Target: OmpA family protein from Spirosoma; the sequence may be one domain of it.

Target sequence: MLIAPKGEPTQLKSIRFAQSKPELLPESQAELDQLLAFMNGNPKAEIELAGHTDNQGNFEENVQLSRLRVEAVKEYLVRNGIAASRVTAKGYGPSRPIASNNHEETRRLNRRVEFTVTKE

Starting nanobody, numbered straight along the chain: QVQLVESGGGSVQAGGSLRLSCVASGDIGNIYLMGWFRQAPGKEREGVAALFDDDEYPYYADSVKGRFTVSLDNAKNTVYLQMNSLKPEDTALYYCAALVDPSRTGGHDDYKSYWGQGTQVTVSA

Every structure here is a computer prediction, and every verdict on binding is computed from those predicted structures; nothing is measured.

## Trial 1: Y111->T

Problem: Y111 sits in CDR3 of the binder. The mutation Y111->T swaps a large aromatic side chain for a small polar one. What happens to the modelled interface?

Solution: It deteriorates, so the starting design remains the best design so far. Y111 lies against target Q64 and R67, with a side-chain H-bond to R67 and a backbone H-bond to Q64. T111 keeps only a contact with Q64. Nearby, binder Y32 loses its H-bond to the backbone of target G91, and D109 loses its backbone H-bond to R67. A new salt bridge from binder D101 to R67 does not make up the difference. The likely reason is size: threonine is too small to cover what tyrosine covers.

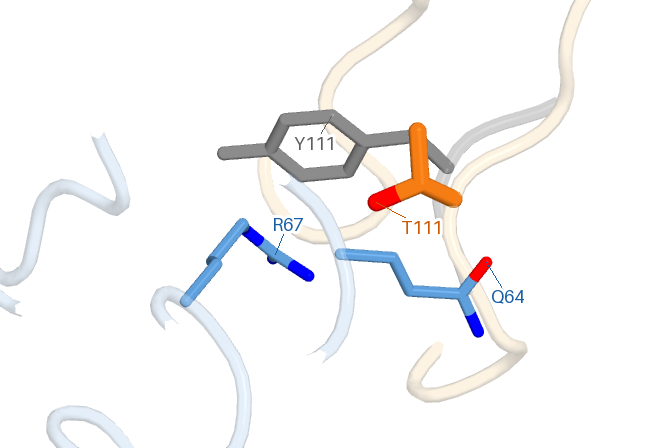
Close-up of Y111->T with target Q64 and R67; the old side chain is gray, the new one orange and the target's residues blue. Dashes in these pictures mark polar contacts in a single prediction; only those that persist from model to model count as bonds in the text.

## Trial 2: Y57->N

Problem: Y57 belongs to CDR2. Trial 2 gives the starting design Y57->N, trading an aromatic ring for a compact amide. Does the prediction move, and which way?

Solution: It hardly moves; the mutation is predicted to bind about as well as the best design so far, which stays in place. Y57 makes a backbone H-bond to target R96 and rests its ring on the same residue. N57 keeps the backbone bond and loses the ring contact. This suggests that the ring adds little here, since the bond that survives does not depend on the side chain.

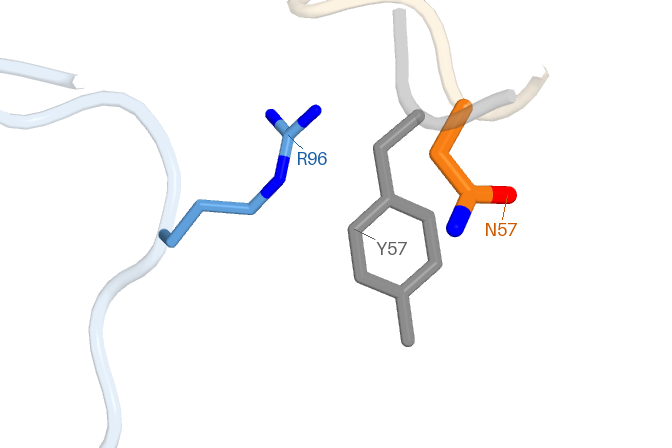
Close-up of Y57->N with target R96.

## Trial 3: A50->S

Problem: A50, also in CDR2, is one of the smallest side chains in the binder. A50->S adds a single hydroxyl group. Can so small a mutation matter?

Solution: By the score it matters a great deal: the variant is far inferior, and the best design so far is unchanged. A50 makes only a slight contact with target F59, while S50 cannot be placed with any confidence. A polar group facing an aromatic ring may be unwelcome, but the contacts do not explain so large a drop.

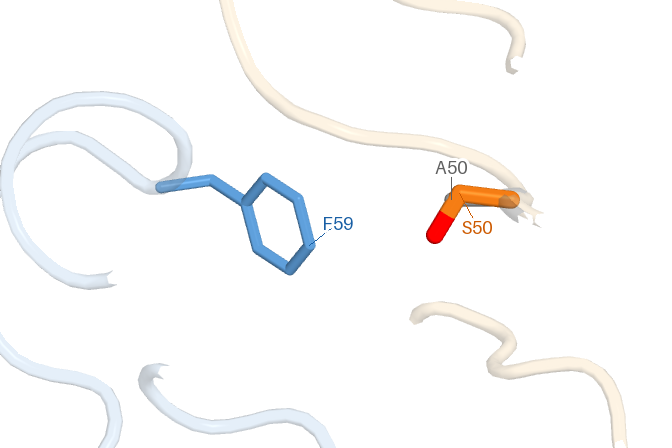
Close-up of A50->S, the variant laid onto the earlier design's pose, with target F59.

## Trial 4: R104->G, H108->R, D109->G

Problem: Three CDR3 mutations arrive together on the starting design. R104->G removes a positive charge, H108->R adds one, and D109->G removes a negative one. Where does the balance fall?

Solution: Close to even. The triple mutant is predicted to bind no better and no worse, and the best design so far is kept. R104 has no lasting contact with the target before or after. H108 only grazes target L68 and E75, whereas R108 forms a salt bridge with E75, as opposite charges allow. D109 uses its backbone to H-bond target R67, and G109 still does so, adding a backbone bond to Q64. The new salt bridge apparently brings no net gain, though the three effects cannot be separated.

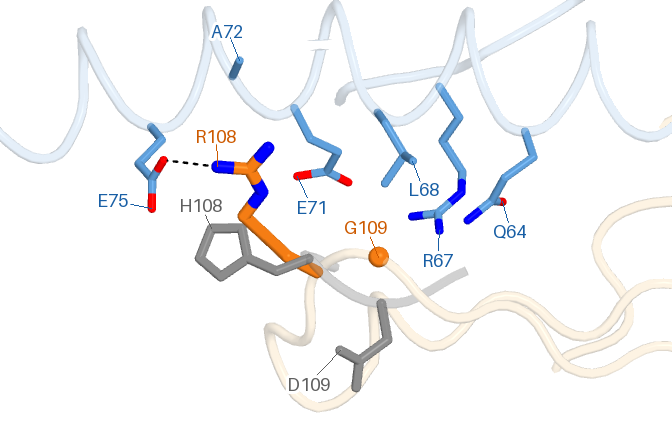
Close-up of H108->R and D109->G with target Q64, R67, L68, E71, A72 and E75.

## Trial 5: F52->T

Problem: F52 is an aromatic residue in CDR2. F52->T puts a small, partly polar side chain in its place. Is the starting design improved or impaired?

Solution: The mutation is predicted to impair binding, and the best design so far carries on without it. F52 lies against target V63, Y92 and S95. T52 touches Y92 and R96 and gains an H-bond to R96, but the whole binder settles differently. Binder L33 leaves target F59, and D109 and Y111 lose their backbone H-bonds. A small side chain probably cannot fill the space of a phenyl ring, and one new H-bond does not compensate.

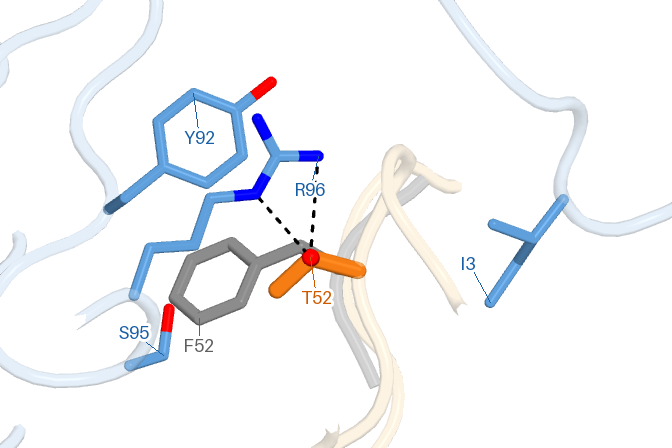
Close-up of F52->T, the old binder laid onto the new pose, with target I3, Y92, S95 and R96.

## Trial 6: Y32->L

Problem: Y32 sits in CDR1. Y32->L keeps some bulk but removes both the ring and the hydroxyl. Is bulk enough?

Solution: Apparently not, for the variant is predicted to bind far worse, and the starting design is still the best design so far. Y32 rests on target K90 and H-bonds the backbone of G91 through its side chain. L32 has no reliable placement in the model. One plausible reason is that leucine has no polar group to offer this polar, charged spot.

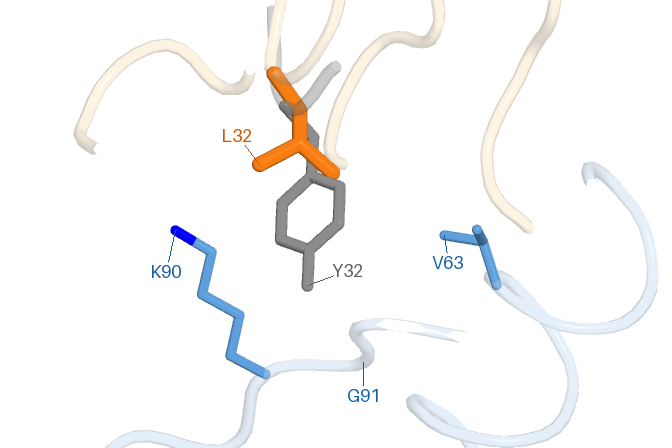
Close-up of Y32->L with target V63, K90 and G91.

## Trial 7: F52->Y, Y59->L, Y111->H

Problem: Trial 7 makes two mutations in CDR2, F52->Y and Y59->L, and one in CDR3, Y111->H. One ring gains a hydroxyl, one is lost, and one becomes smaller and more polar. How does the set fare against the starting design?

Solution: The modelled interface deteriorates severely, and the set is dropped. Before, F52 touches target V63, Y92 and S95; Y59 touches F59 and S95; Y111 touches Q64 and R67, with H-bonds to both. Afterwards none of the three new residues is confidently placed. Three contact residues change at once, so the loss cannot be pinned on any one of them.

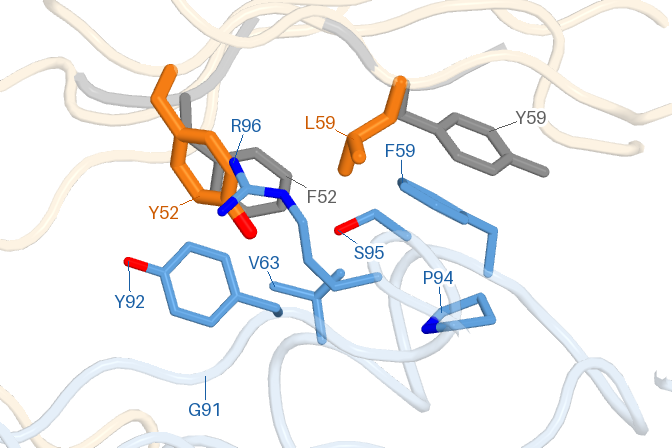
Close-up of F52->Y and Y59->L, the variant laid onto the earlier design's pose, with target F59, V63, G91, Y92, P94, S95 and R96.

## Trial 8: Y57->G, D109->T, Y111->T

Problem: Y111->T returns, now joined by Y57->G in CDR2 and D109->T in CDR3. Does company change the result?

Solution: By the score this trio draws level with the best design so far, which is retained. G57 keeps the backbone H-bond to target R96 and gives up the ring contact. T109 has no lasting contact, where D109 had a backbone H-bond to R67. T111 again touches only Q64. Since Y111->T alone is predicted to be worse, its partners seem to offset the cost, but the contacts do not show how.

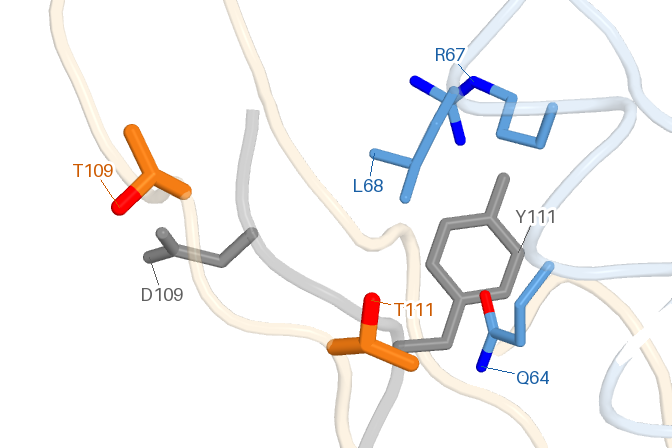
Close-up of Y111->T and D109->T with target Q64, R67 and L68.

## Trial 9: Y111->L

Problem: Position 111 of CDR3 changes once more, this time by Y111->L on the starting design. The ring and hydroxyl go, and a mid-sized greasy side chain replaces them. Better or worse?

Solution: Better: the modelled interface improves, and this variant becomes the best design so far. L111 gives up the side-chain H-bond to target R67 but still lies against Q64 and R67 and keeps the backbone H-bond to Q64. Elsewhere, Y32 reaches target V63, D101 forms a salt bridge with R67, and D110 H-bonds Q64. Leucine probably succeeds where threonine falls short because it is large enough to hold the contact with R67.

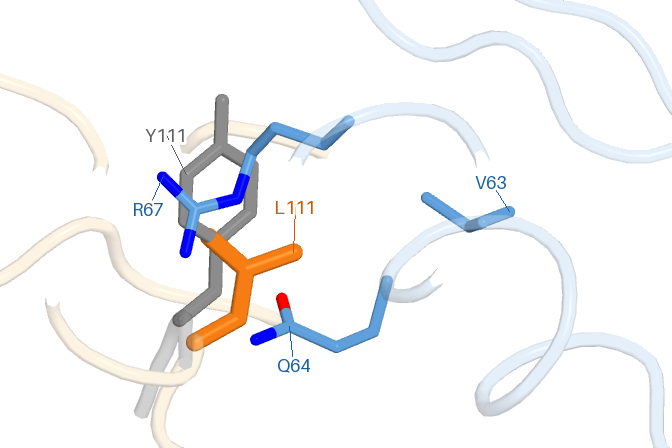
Close-up of Y111->L with target V63, Q64 and R67.

## Trial 10: L99->F, D109->S, D110->K

Problem: With L111 in place, three more CDR3 mutations are made. L99->F brings in a ring, D109->S removes a negative charge, and D110->K reverses one. What does the prediction say?

Solution: The trio is superior by the score and becomes the best design so far. F99 stays against target E60, as L99 did. S109 keeps the backbone H-bond to R67. K110 still touches Q64 but loses the H-bond D110 made. Around them, L33 gains target V63, A50 gains F59 and Y59 gains P94, while Y57 loses its backbone bond to R96, and Y32 and W115 each lose a contact. The added nonpolar contacts may outweigh the losses; which mutation matters most is unknown.

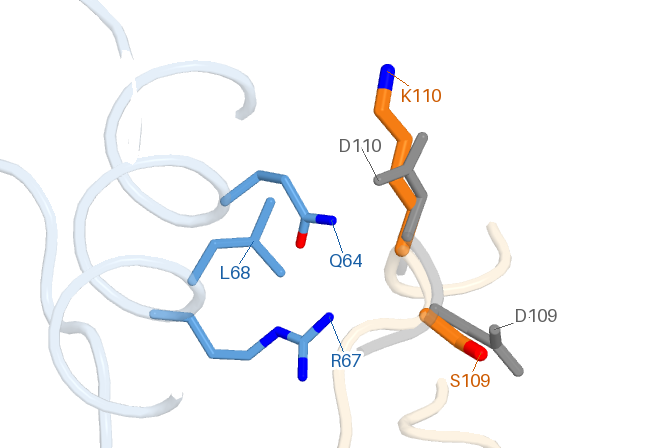
Close-up of D110->K and D109->S with target Q64, R67 and L68.

## Trial 11: Y32->E

Problem: CDR1 is revisited in the improved design. Y32->E exchanges an aromatic residue for a negatively charged one. Can charge stand in for a ring?

Solution: Nearly, it seems: the two are predicted to bind about equally well, and the best design so far keeps Y32. That tyrosine lies against target R67 and K90 and H-bonds the backbone of G91. E32 gives these up for a salt bridge with R67, and two contacts elsewhere disappear. Opposite charges probably repay most of what the ring provided.

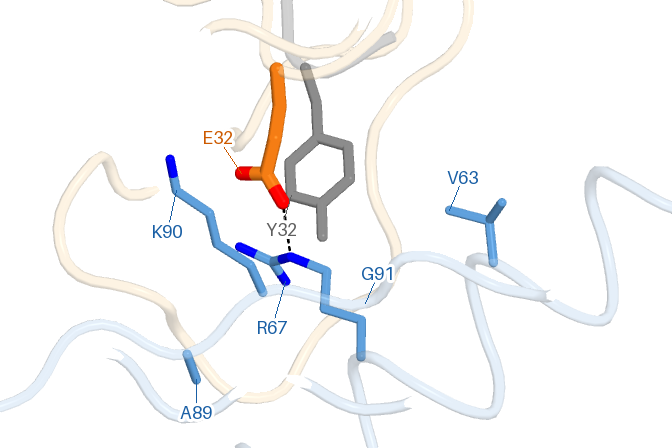
Close-up of Y32->E with target V63, R67, A89, K90 and G91.

## Trial 12: G107->H

Problem: G107, in CDR3, has no side chain. G107->H gives it a bulky ring. Is there room, and is there a benefit?

Solution: There seems to be room but no benefit, as the score is essentially unchanged and the mutation is not carried forward. G107 makes a backbone H-bond to target E71. H107 loses it and only brushes E75, while neighbouring H108 moves against E71. One contact seems to replace another.

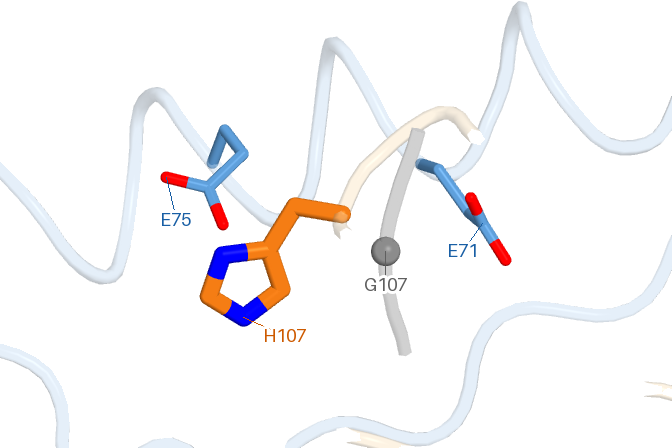
Close-up of G107->H with target E71 and E75.

## Trial 13: Y32->D, L33->Y, L111->F

Problem: Two CDR1 mutations, Y32->D and L33->Y, join L111->F in CDR3. A short acid replaces one ring, and two rings replace leucines. What is the net effect?

Solution: Binding is predicted to be greatly impaired, and the best design so far stands. D32 has no lasting contact in place of Y32's hold on target R67, K90 and G91. Y33 keeps V63 but loses F59. F111 actually touches more, adding V63 and Q64 to R67 and keeping its backbone H-bond to Q64. Binder D53 also loses its salt bridge with K90. Aspartate is shorter than glutamate and may not reach R67, but the blame cannot be divided among the three.

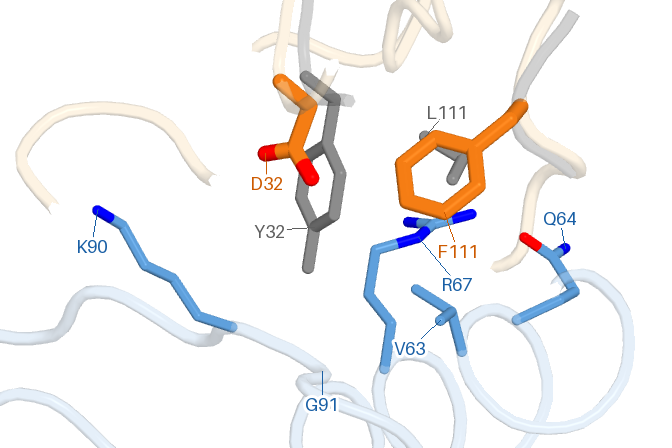
Close-up of L111->F and Y32->D with target V63, Q64, R67, K90 and G91.

## Trial 14: Y59->M

Problem: Y59 lies in CDR2. Y59->M keeps length and greasiness but removes the ring. Is that a fair exchange?

Solution: Not according to the model: the variant is far inferior by the score and is set aside. Y59 touches target F59, P94 and S95; M59 keeps F59 and S95 but loses P94, and binder F52 loses S95. An aromatic ring may suit this spot better than a flexible chain, yet the lost contacts look too few to explain the size of the drop.

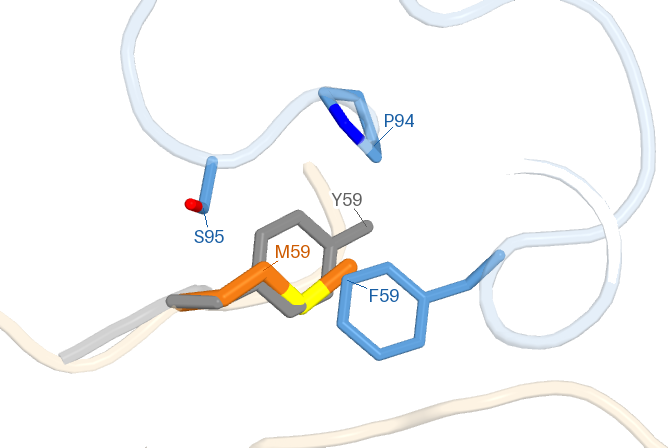
Close-up of Y59->M with target F59, P94 and S95.

## Trial 15: H108->N

Problem: H108->N, in CDR3, replaces a ring with a smaller polar side chain. Does the best design so far notice?

Solution: Scarcely; the prediction is about the same, and H108 stays. It lies against target E75, whereas N108 makes only faint contact with L68 and E71. This contact seems to contribute little.

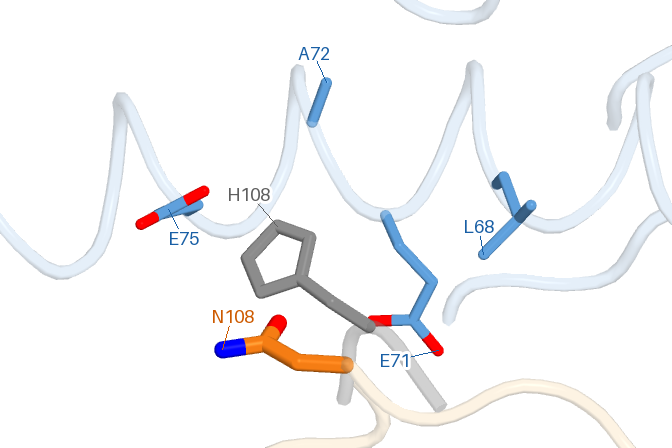
Close-up of H108->N with target L68, E71, A72 and E75.

## The overall best

The best design overall is the one from trial 10, carrying L99->F, D109->S, D110->K and Y111->L. It is predicted to bind far better than the start, though confidence in its modelled interface is only moderate.

Final nanobody sequence: QVQLVESGGGSVQAGGSLRLSCVASGDIGNIYLMGWFRQAPGKEREGVAALFDDDEYPYYADSVKGRFTVSLDNAKNTVYLQMNSLKPEDTALYYCAAFVDPSRTGGHSKLKSYWGQGTQVTVSA

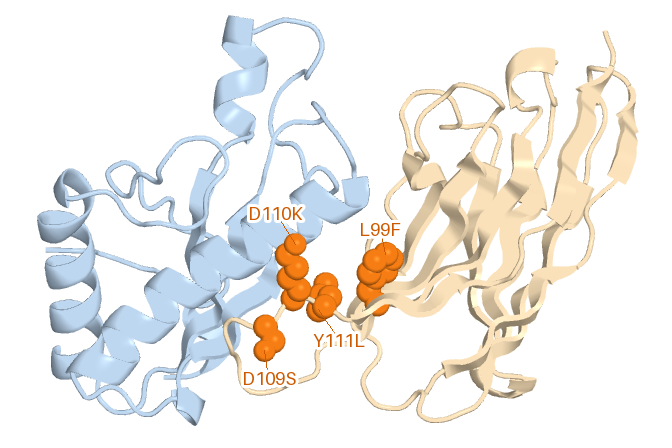
The whole final complex, with the target pale blue, the binder pale orange and the side chains that differ from the start shown as orange spheres.

## What this target wants from a binder

The predictions favor a nonpolar, largely aromatic core in CDR2, set against target F59, V63, Y92, P94 and S95. Position 52 wants phenylalanine; threonine is predicted to be worse. Position 59 wants tyrosine, with methionine far worse. Position 50 is best left as alanine, since even serine is costly in the model.

At position 32, near target R67, K90 and G91, the side chain should offer polarity or charge. Tyrosine and glutamate score alike, while leucine is far worse. Aspartate appears only in a failed group, so its own effect is uncertain.

Position 111 favors leucine, which is large enough to stay on R67. Threonine alone is worse, though tolerated in one group; phenylalanine and histidine are untested alone. F99, S109 and K110 help as a set, with no share assignable to each.

Positions 57, 107 and 108 are forgiving, and so are poor places to look for large gains. Salt bridges from R45 to target E60, D53 to K90, D54 to R96 and D101 to R67 appear in the final model. None of these four residues is mutated here, so keeping them is prudent rather than proven. Above all, the predictions advise against shrinking the CDR2 rings or placing a purely greasy side chain at position 32.